The surface this binder covers on its target, a Ras-related Rab protein from Boreoeutheria, is a stretch of beta strands bordered by helices and loops, with both hydrophobic and charged side chains exposed. The binder is an 80-residue miniprotein of three helices. All structures and binding effects described here come from computation, not measurement.

Target sequence: MGGRDHLFKVLVVGDAAVGKTSLVQRYSQDSFSKHYKSTVGGETSPRGRGGPPRVGSRGFRGLGSFLGSGMDFALKVLQWSDSEMVRLQLWDIAGQERFTSMTRLYYRDASACVIMFDVTNATTFSNSQRWKQDLDSKLTLPNGEPVPCLLLANKCDLSPWAVSRDQVDRFSKENGFTGWTETSVKENKNINEAMRVLIEKMMSNSREDMSLSTQGDYINLQTKASSSWACC

Starting binder: SSEEDEEDIRQLIALLRRIIRKLREVSDEKERKKVIGQLEGVIIMAEQFLRKFPDMSPENRKELLDVRKEAKEELDEALQ

Structure prediction before any mutation:
């Protein structure tokens, strides 16, 4: 498979203030680099919690306003191997963490999910079940199985944890997560490693779908980037 | 295409416009690089939607094509 470029959409999900925006920003800081590297240096900006919707907002405030006011995403580019490039669109729902629903545009065509919780806040941990169930109802692989989903126990640099590691492990297995690990965006701990595991799973699923995928899903990103800019 | 698909297309159009506006307003270089990446991503989405929904409404098709063209021009200018 020489010179293949892969485009994957990954949702980053969780309650407000668990560190979703900081993870996306930190992981994607060198999104223009051609060198694959699982290690990223530097501190992400402290973007804190998603603010509540403001009083007095009205008019066309529906599910569509979510895309305009709180949706954010980043592009991460990795040279996965000598012959494969991976482009990740990392979608963040910052500011839209209420549990009513996610818009179709946010979740459609996602290849995988990351669900984050704050180890110091047990409510964010327990709500991860609701996030997982919602995503599973909306996203499946072509074979009908849920898309891969990692559970990230974020802010692991803080103590005490509100849930034990044994609790997280059982919860992950019981709810069908692909796996879990602890992370710290502040200390840049385990972020690249977790994302590499998820990419490996998406790559494996992509090969299984090769006979069913259209030619359009394997667009040469070097040629496509040129075509996208140059053509009408 | 279904009314749900037409709503998704309208939401994508709105997203493209918002990111174009962000690019025009951003002054911080770190934030500007982030917004450029976002613009690249939504242009890709627009191209995928045009392929996936060849029977979208004429109104949405025209608007999506127009905003995609504007997005590509803004991206080209930003990369100079």
């Amino acid at each position: 498979m020489g010179g293949r470029d892969h485009l994957f959409k990954v949702l980053v999900v969780g309650d407000a203030a668990v560190g979703k925006t900081s993870l996306v920003q930190r992981y994607s800081q060198d999104s223009f680099s051609k060198h694959y590297k699982s290690t990223v240096g530097g501190e992400t900006s402290p973007r804190g919690r998603g603010g509540p919707p403001r009083v007095g907002s009205r008019g066309f405030r529906g599910l569509g306003s979510f895309l305009g006011s709180g949706m954010d995403f980043a592009l991460k580019v990795l040279q996965w191997s000598d012959s494969e490039m991976v482009r990740l669109q990392l979608w963040d729902i910052a500011g839209q963490e209420r549990f009513t629903s996610m818009t179709r545009l946010y979740y459609r065509d996602a290849s995988a999910c990351v669900i984050m919780f704050d180890v110091t806040n047990a409510t964010t941990f327990s709500n991860s079940q609701r996030w997982k169930q919602d995503l599973d109802s909306k996203l499946t692989l072509p074979n009908g199985e849920p898309v891969p989903c990692l559970l990230l126990a974020n802010k692991c640099d803080l103590s005490p944890w509100a849930v034990s590691r044994d609790q997280v492990d059982r919860f992950s297995k019981e709810n069908g997560f692909t796996g879990w690990t602890e992370t710290s965006v502040k200390e840049n701990k385990n972020i690249n490693e977790a994302m590499r595991v998820l990419i490996e799973k998406m790559m494996s699923n992509s090969r299984e779908d090769m006979s069913l995928s259209t030619q359009g899903d394997y667009i040469n990103l070097q040629t496509k980037a040129s075509s996208s800019w140059a053509c009408c | 295409s279904s009314e749900e698909d037409e709503e998704d297309i309208r939401q994508l159009i709105a997203l493209l416009r918002r990111i174009i506006r962000k690019l025009r307003e951003v002054s911080d270089e770190k934030e500007r690089k982030k917004v450029i990446g976002q613009l690249e991503g939504v242009i890709i989405m627009a191209e995928q939607f045009l392929r996936k929904f060849p029977d979208m409404s004429p109104e949405n098709r025209k608007e999506l094509l127009d905003v995609r063209k504007e997005a590509k021009e803004e991206l080209d200018e930003a990369l100079q």

At the outset, binder helix 1 sets acidic residues against the target's Arg104 and Arg108, while helix 2 crosses the strands at target Leu7, Phe73 and Trp91. Each step makes one or more replacements in the parent sequence, the best design so far, and is judged against it.

The first step changes binder Gln48 to Arg in helix 2, where the glutamine only grazes target Leu7. Predicted affinity increases, and this variant becomes the parent sequence. The arginine lies against Leu7 and hydrogen-bonds to its backbone. Its longer reach probably explains the gain, which comes even though the binder shifts and loses contact between its Ile19 and target Phe73.

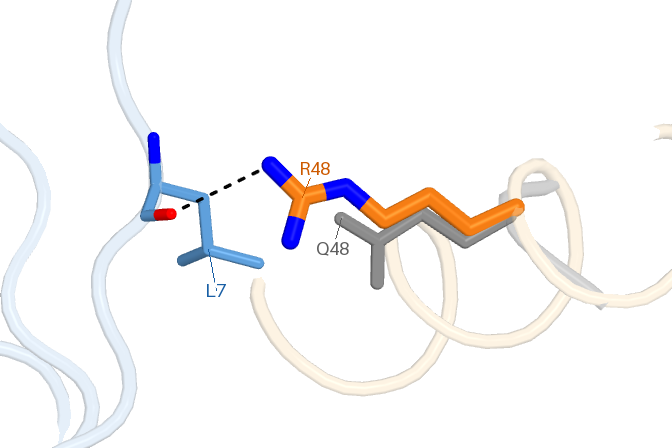
Gln48 to Arg beside target Leu7, with the old side chain gray, the new one orange and target residues blue. Here and below, any dashes link polar atoms that lie close in one sampled model; the description keeps to bonds found in a majority of the models.

The second step pairs Lys33 to Arg with Glu40 to Met, both in helix 2. The lysine rests on target Phe32; the glutamate touches target Leu75 and forms a salt bridge with Arg87. There is a large decrease in predicted affinity, so the parent sequence stays. Arg33 hardly reaches Phe32, and Met40 turns to target Phe32 and Tyr36. Binder Lys34 and Gln38 also lose their bonds to target Asp72 and Phe73, suggesting that the new packing cannot repay the lost polar contacts.

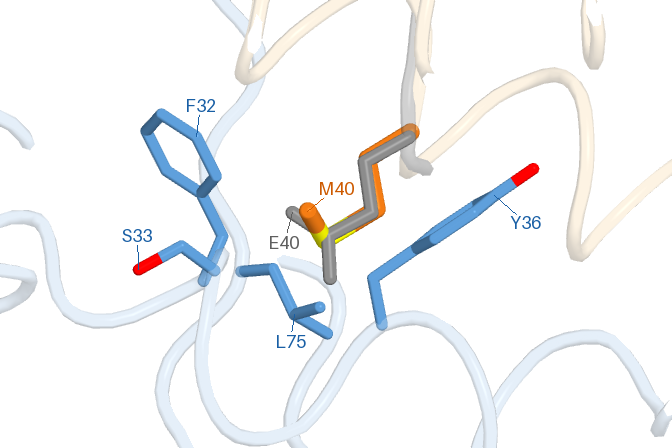
Glu40 to Met, with target Phe32, Tyr36 and Leu75.

Next come Lys34 to Tyr and Gly41 to Ser in helix 2. The lysine pairs with target Asp72, and the glycine just brushes target Leu7 and Gln89. Predicted affinity increases, and both replacements are carried forward. Tyr34 sits on target Leu75 and hydrogen-bonds to its backbone, while Ser41 bonds to Gln89. Binder Leu15 and Ile19 now meet target Trp91 and Phe73. A closer fit along the strands is the likely reason, though the credit cannot be divided.

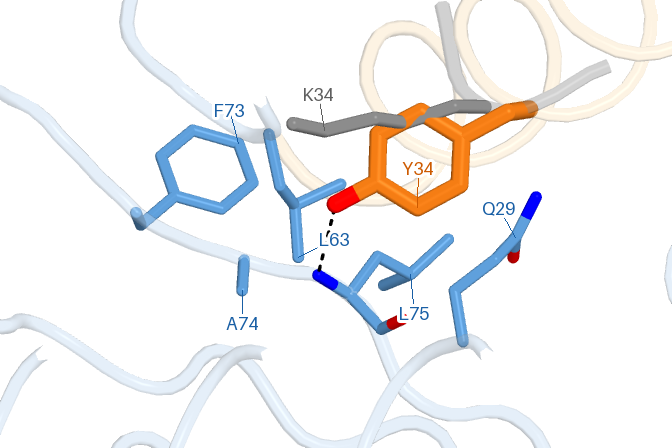
Lys34 to Tyr, with target Phe73, Ala74 and Leu75.

Step four combines Lys33 to Asn, Glu47 to Asn and Phe49 to Trp, all in helix 2. Lys33 now has no stable partner, Glu47 touches target Ile219, and Phe49 lies on target Arg108. Predicted affinity is essentially unchanged, and none is kept. Trp49 adds packing on target Leu105 and a hydrogen bond to Asp109, but neither asparagine engages the target, so gains and losses may cancel.

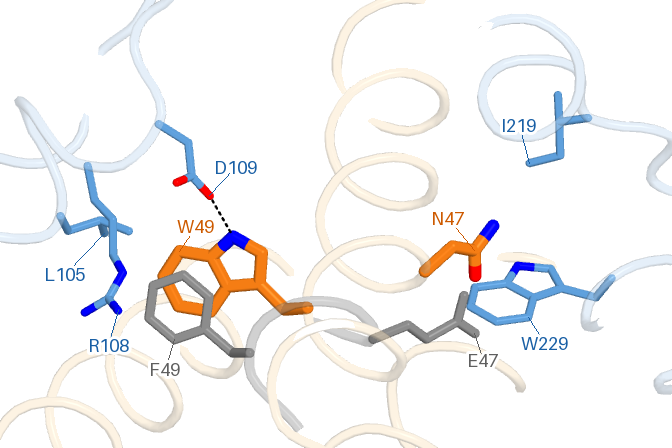
Phe49 to Trp and Glu47 to Asn, with target Leu105, Arg108, Asp109 and Ile219.

In step five, the binder takes Arg18 to Met in helix 1 and Ile44 to Leu in helix 2. The arginine skims target Leu67, Gly70 and Met71; the isoleucine contacts target Leu7 and Leu221. Predicted affinity decreases, and the pair is dropped. Met18 finds target Phe66 and Leu67, but Leu44 keeps only Leu7, and binder Tyr34 and Glu40 lose packing. Side-chain shape at 44 may matter, although it is not tested alone.

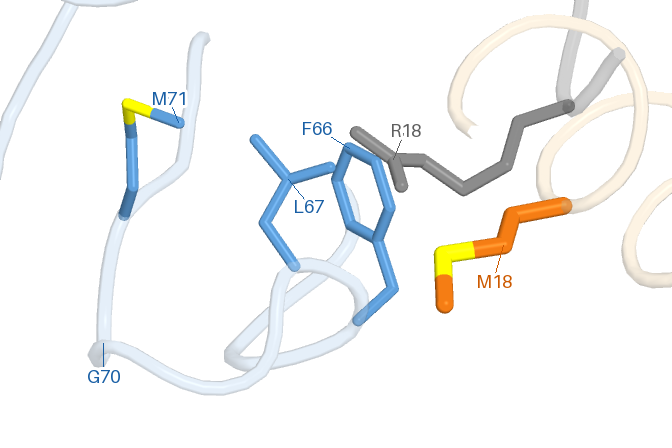
Arg18 to Met, with target Phe66, Leu67 and Met71.

Step six alters helix 1 with Asp5 to Gln, Asp8 to Trp and Gln11 to Trp. Both aspartates form salt bridges with target Arg104 and Arg108, and Gln11 touches target Met71 and Leu105. Predicted affinity decreases sharply, and the variant is discarded. Gln5 has no lasting contact. The tryptophans both reach Leu105, but binder Leu15 and Ile19 lose their aromatic partners. Lost charge pairing and added bulk are both plausible causes.

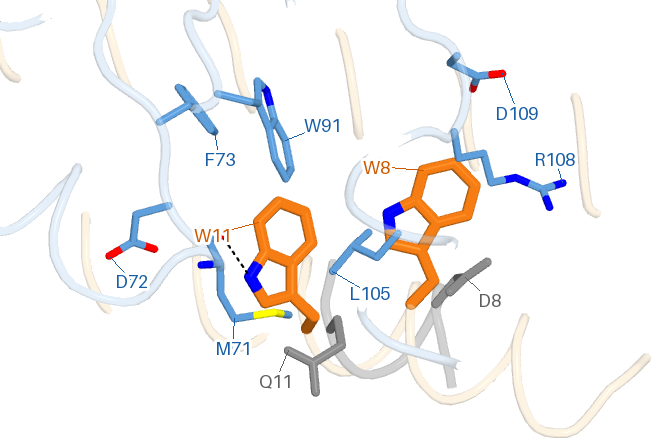
Asp8 to Trp and Gln11 to Trp, with target Met71, Trp91, Leu105 and Arg108.

Step seven brings together Glu47 to Asn, Phe53 to Leu in the loop after helix 2, and Asp66 to Glu in helix 3. Glu47 touches target Ile219, Phe53 leans on target Arg108, and Asp66 has no regular partner. An increase in predicted affinity makes this the new parent sequence. Asn47 hydrogen-bonds to the backbone of target Asp217, which also gains a salt bridge with binder Arg48. Leu53 scarcely meets Arg108, and Glu66 remains free. Removing a negative charge near Asp217 may help, but Asn47 made no such bond in step four, so its role seems to depend on context.

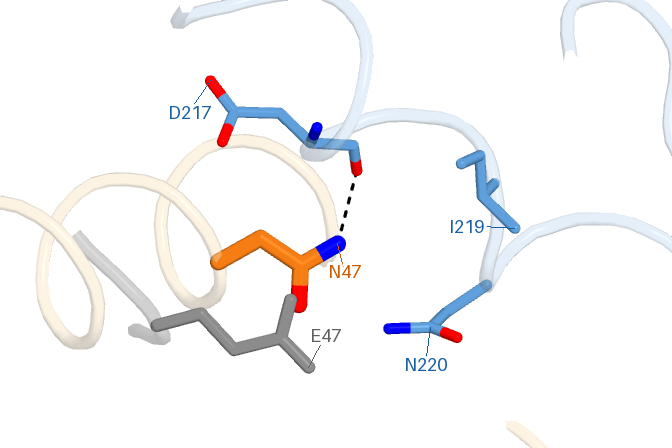
Glu47 to Asn, with target Asp217, Ile219 and Asn220.

Gln11 to Leu is then tried alone, at a helix 1 position touching target Leu105. Predicted affinity holds about level, leaving the parent sequence in place. Leucine contacts the same residue, so extra hydrophobicity apparently adds little here.

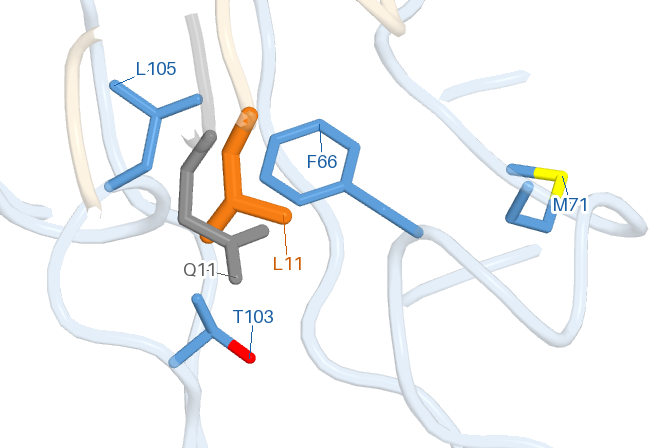
Gln11 to Leu, with target Met71 and Leu105.

The ninth step makes Arg18 to Ala, Ile19 to Val and Glu40 to Met. Arg18 lies on target Phe66, Ile19 on Phe66 and Phe73, and Glu40 contacts target Arg87 and Leu221. The result is a steep decrease in predicted affinity, and nothing is retained. The shorter helix 1 side chains barely reach the phenylalanines. Met40 touches target Leu75 and Leu221 but forfeits the salt bridge, and binder Tyr34 leaves Leu75. These losses may add up.

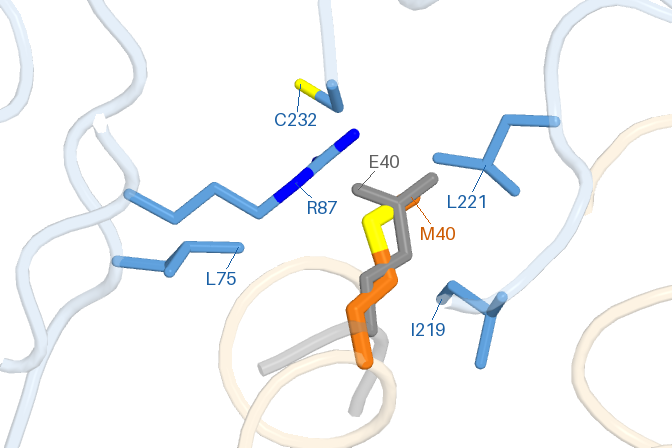
Glu40 to Met, with target Leu75, Arg87 and Leu221.

Step ten joins Asp8 to Gln with Asp28 to Gln. Asp8 pairs with target Arg104 and Arg108, whereas Asp28, in a binder loop, makes no consistent contact. Predicted affinity decreases greatly, and the parent sequence stands. Gln8 still hydrogen-bonds to Arg108 but cannot form a salt bridge, and Gln28 merely grazes target Phe60. Binder Tyr34 and Ser41 also lose hydrogen bonds. The missing charge at 8 is the likelier cause.

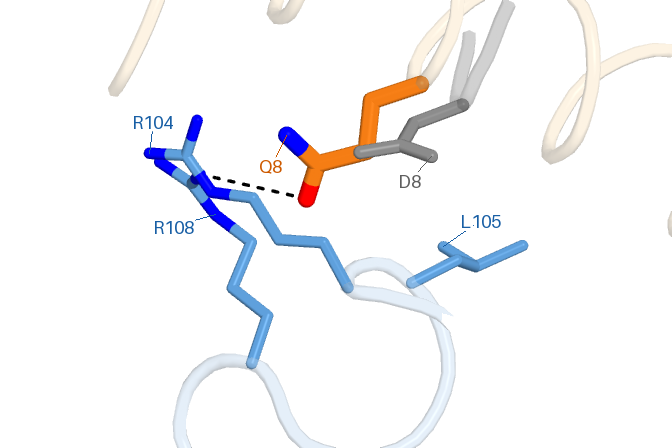
Asp8 to Gln, with target Arg104, Leu105 and Arg108.

Arg48 to Tyr follows. The arginine hydrogen-bonds to target Tyr218 and the Leu7 backbone and forms a salt bridge with Asp217. Predicted affinity decreases, so arginine stays. Tyrosine lies against target Asp109 and Leu212 instead, and binder Asn47 loses its bond to Asp217. The site appears to need arginine's combination of reach, charge and hydrogen-bond donors.

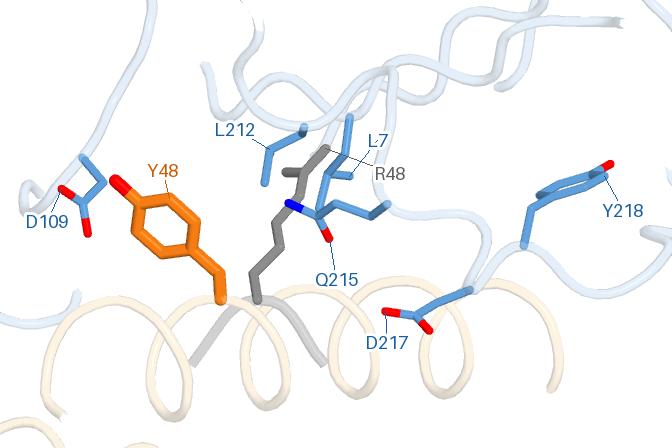
Arg48 to Tyr, with target Leu7, Asp109, Leu212, Asp217 and Tyr218.

Step twelve comprises Ile19 to Thr, Tyr34 to Phe and Glu66 to Asp. Ile19 contacts target Phe66 and Phe73, Tyr34 sits among target Phe32, Phe60 and Leu75, and Glu66 has no stable partner. Little changes in predicted affinity, and the set is not adopted. Thr19 and Asp66 make no steady contact, while Phe34 moves to target Ser31 and Ala74 without the backbone hydrogen bond. The contacts do not explain why these losses cost so little.

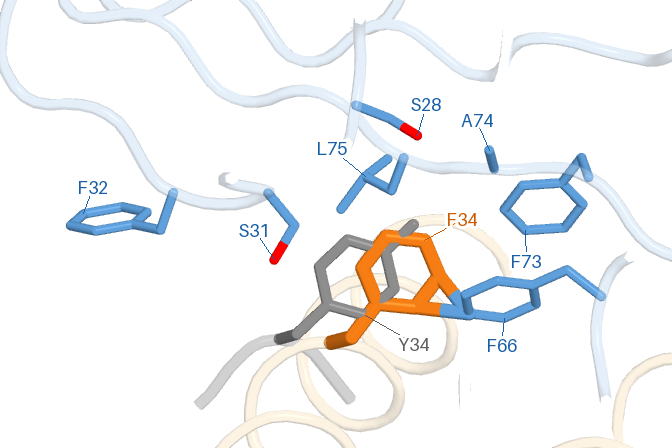
Tyr34 to Phe, with target Ser31, Phe32, Ala74 and Leu75.

Step thirteen makes Glu4 to Tyr and Asp5 to Trp in helix 1. Both acids pair with target Arg104, and Asp5 also with Arg108. With predicted affinity decreasing, the variant is set aside. Tyr4 rests on Arg104, Trp5 only brushes Arg108, and binder Asp8 loses its bridge to Arg104. Aromatic rings seem a poor substitute for negative charge here.

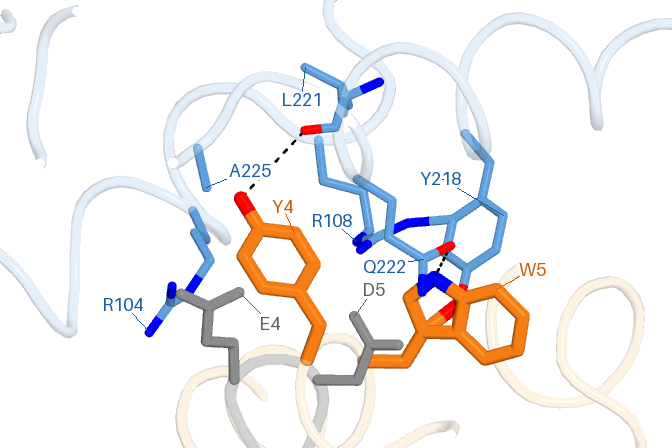
Glu4 to Tyr and Asp5 to Trp, with target Arg104 and Arg108.

The fourteenth step introduces Asp28 to Tyr, Glu40 to Leu and Lys72 to His. Asp28 is unengaged, Glu40 contacts target Arg87 and Leu221, and Lys72 in helix 3 touches target Asn220. Predicted affinity stays much the same, as does the parent sequence. Tyr28 skims target Arg61, Leu40 lies against Arg87 and Leu221, and His72 meets target Ile219. The salt bridge at 40 thus seems dispensable here, perhaps offset by new packing of binder Lys33 and Ile36 on target Trp229.

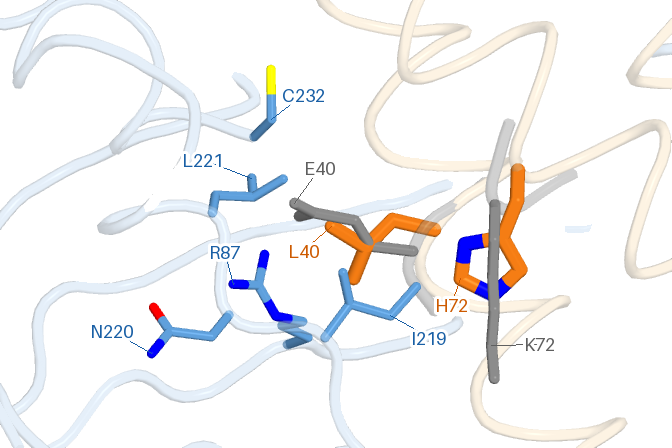
Glu40 to Leu and Lys72 to His, with target Arg87, Ile219, Asn220 and Leu221.

Step fifteen is Ser41 to Glu, where the serine hydrogen-bonds to target Gln89. A large decrease in predicted affinity keeps serine in place. Glu41 preserves that bond, touches target Phe73 and Leu75, and pairs with Arg87, but binder Glu40 loses its own bridge to Arg87 and the binder shifts. A long, charged side chain probably crowds this spot on the strands.

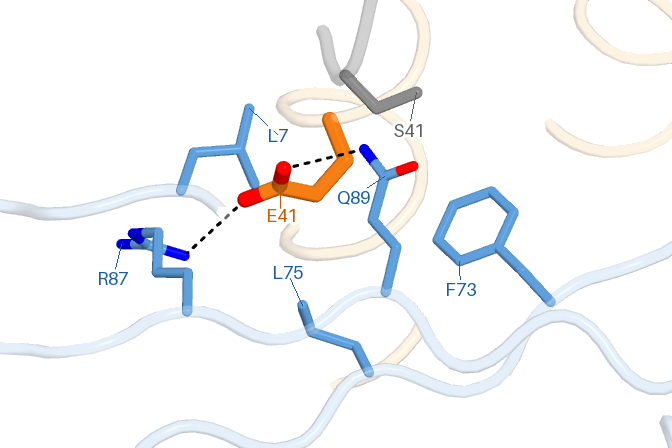
Ser41 to Glu, with target Phe73, Leu75, Arg87 and Gln89.

Step sixteen couples Glu40 to Ile with Met45 to His in helix 2. Glu40 contacts target Arg87 and Leu221, and Met45 lies on target Trp91. Predicted affinity decreases by a wide margin, and both are rejected. Ile40 turns to target Ile219, His45 hydrogen-bonds to target Gln89, and binder Arg48 loses its packing on Leu7. Giving up hydrophobic contact with Trp91 may contribute, though the effects cannot be separated.

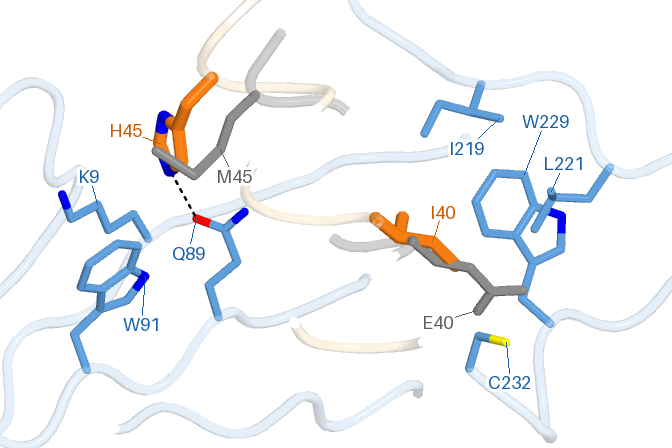
Glu40 to Ile and Met45 to His, with target Gln89, Trp91, Ile219 and Leu221.

The best design overall comes from step seven and carries Lys34 to Tyr, Gly41 to Ser, Glu47 to Asn, Gln48 to Arg, Phe53 to Leu and Asp66 to Glu. Its predicted affinity is far above that of the starting binder, and its interface is modelled with confidence.

Final binder: SSEEDEEDIRQLIALLRRIIRKLREVSDEKERKYVIGQLESVIIMANRFLRKLPDMSPENRKELLEVRKEAKEELDEALQ

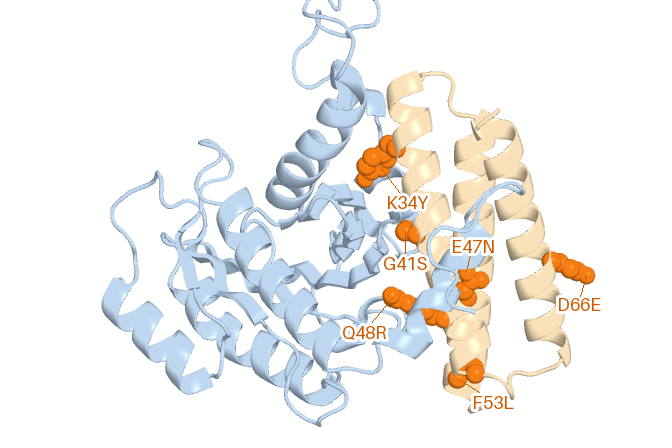
The whole final complex, with the target pale blue, the binder pale orange and side chains that differ from the start as orange spheres.

For this target, the predictions favor acidic side chains at binder positions 4, 5 and 8, facing target Arg104 and Arg108, and arginine at 48, linking target Leu7, Asp217 and Tyr218. Position 41 suits a small polar residue beside target Gln89. With less certainty, since they change only in groups, the predictions favor an aromatic ring at 34, isoleucine at 44 against target Leu7 and Leu221, methionine at 45 on Trp91, and asparagine at 47 beside Asp217. Glutamate is the safest choice at 40, although leucine is tolerated in one combination.

The predictions argue against neutralizing the acidic end of helix 1, placing glutamate at 41 or trading Arg48 for tyrosine. Variants that replace Arg18 or put methionine or isoleucine at 40 also fare poorly, always alongside other changes. Extra hydrophobic contact brings no reliable predicted gain, especially when it comes at the expense of well-placed polar bonds.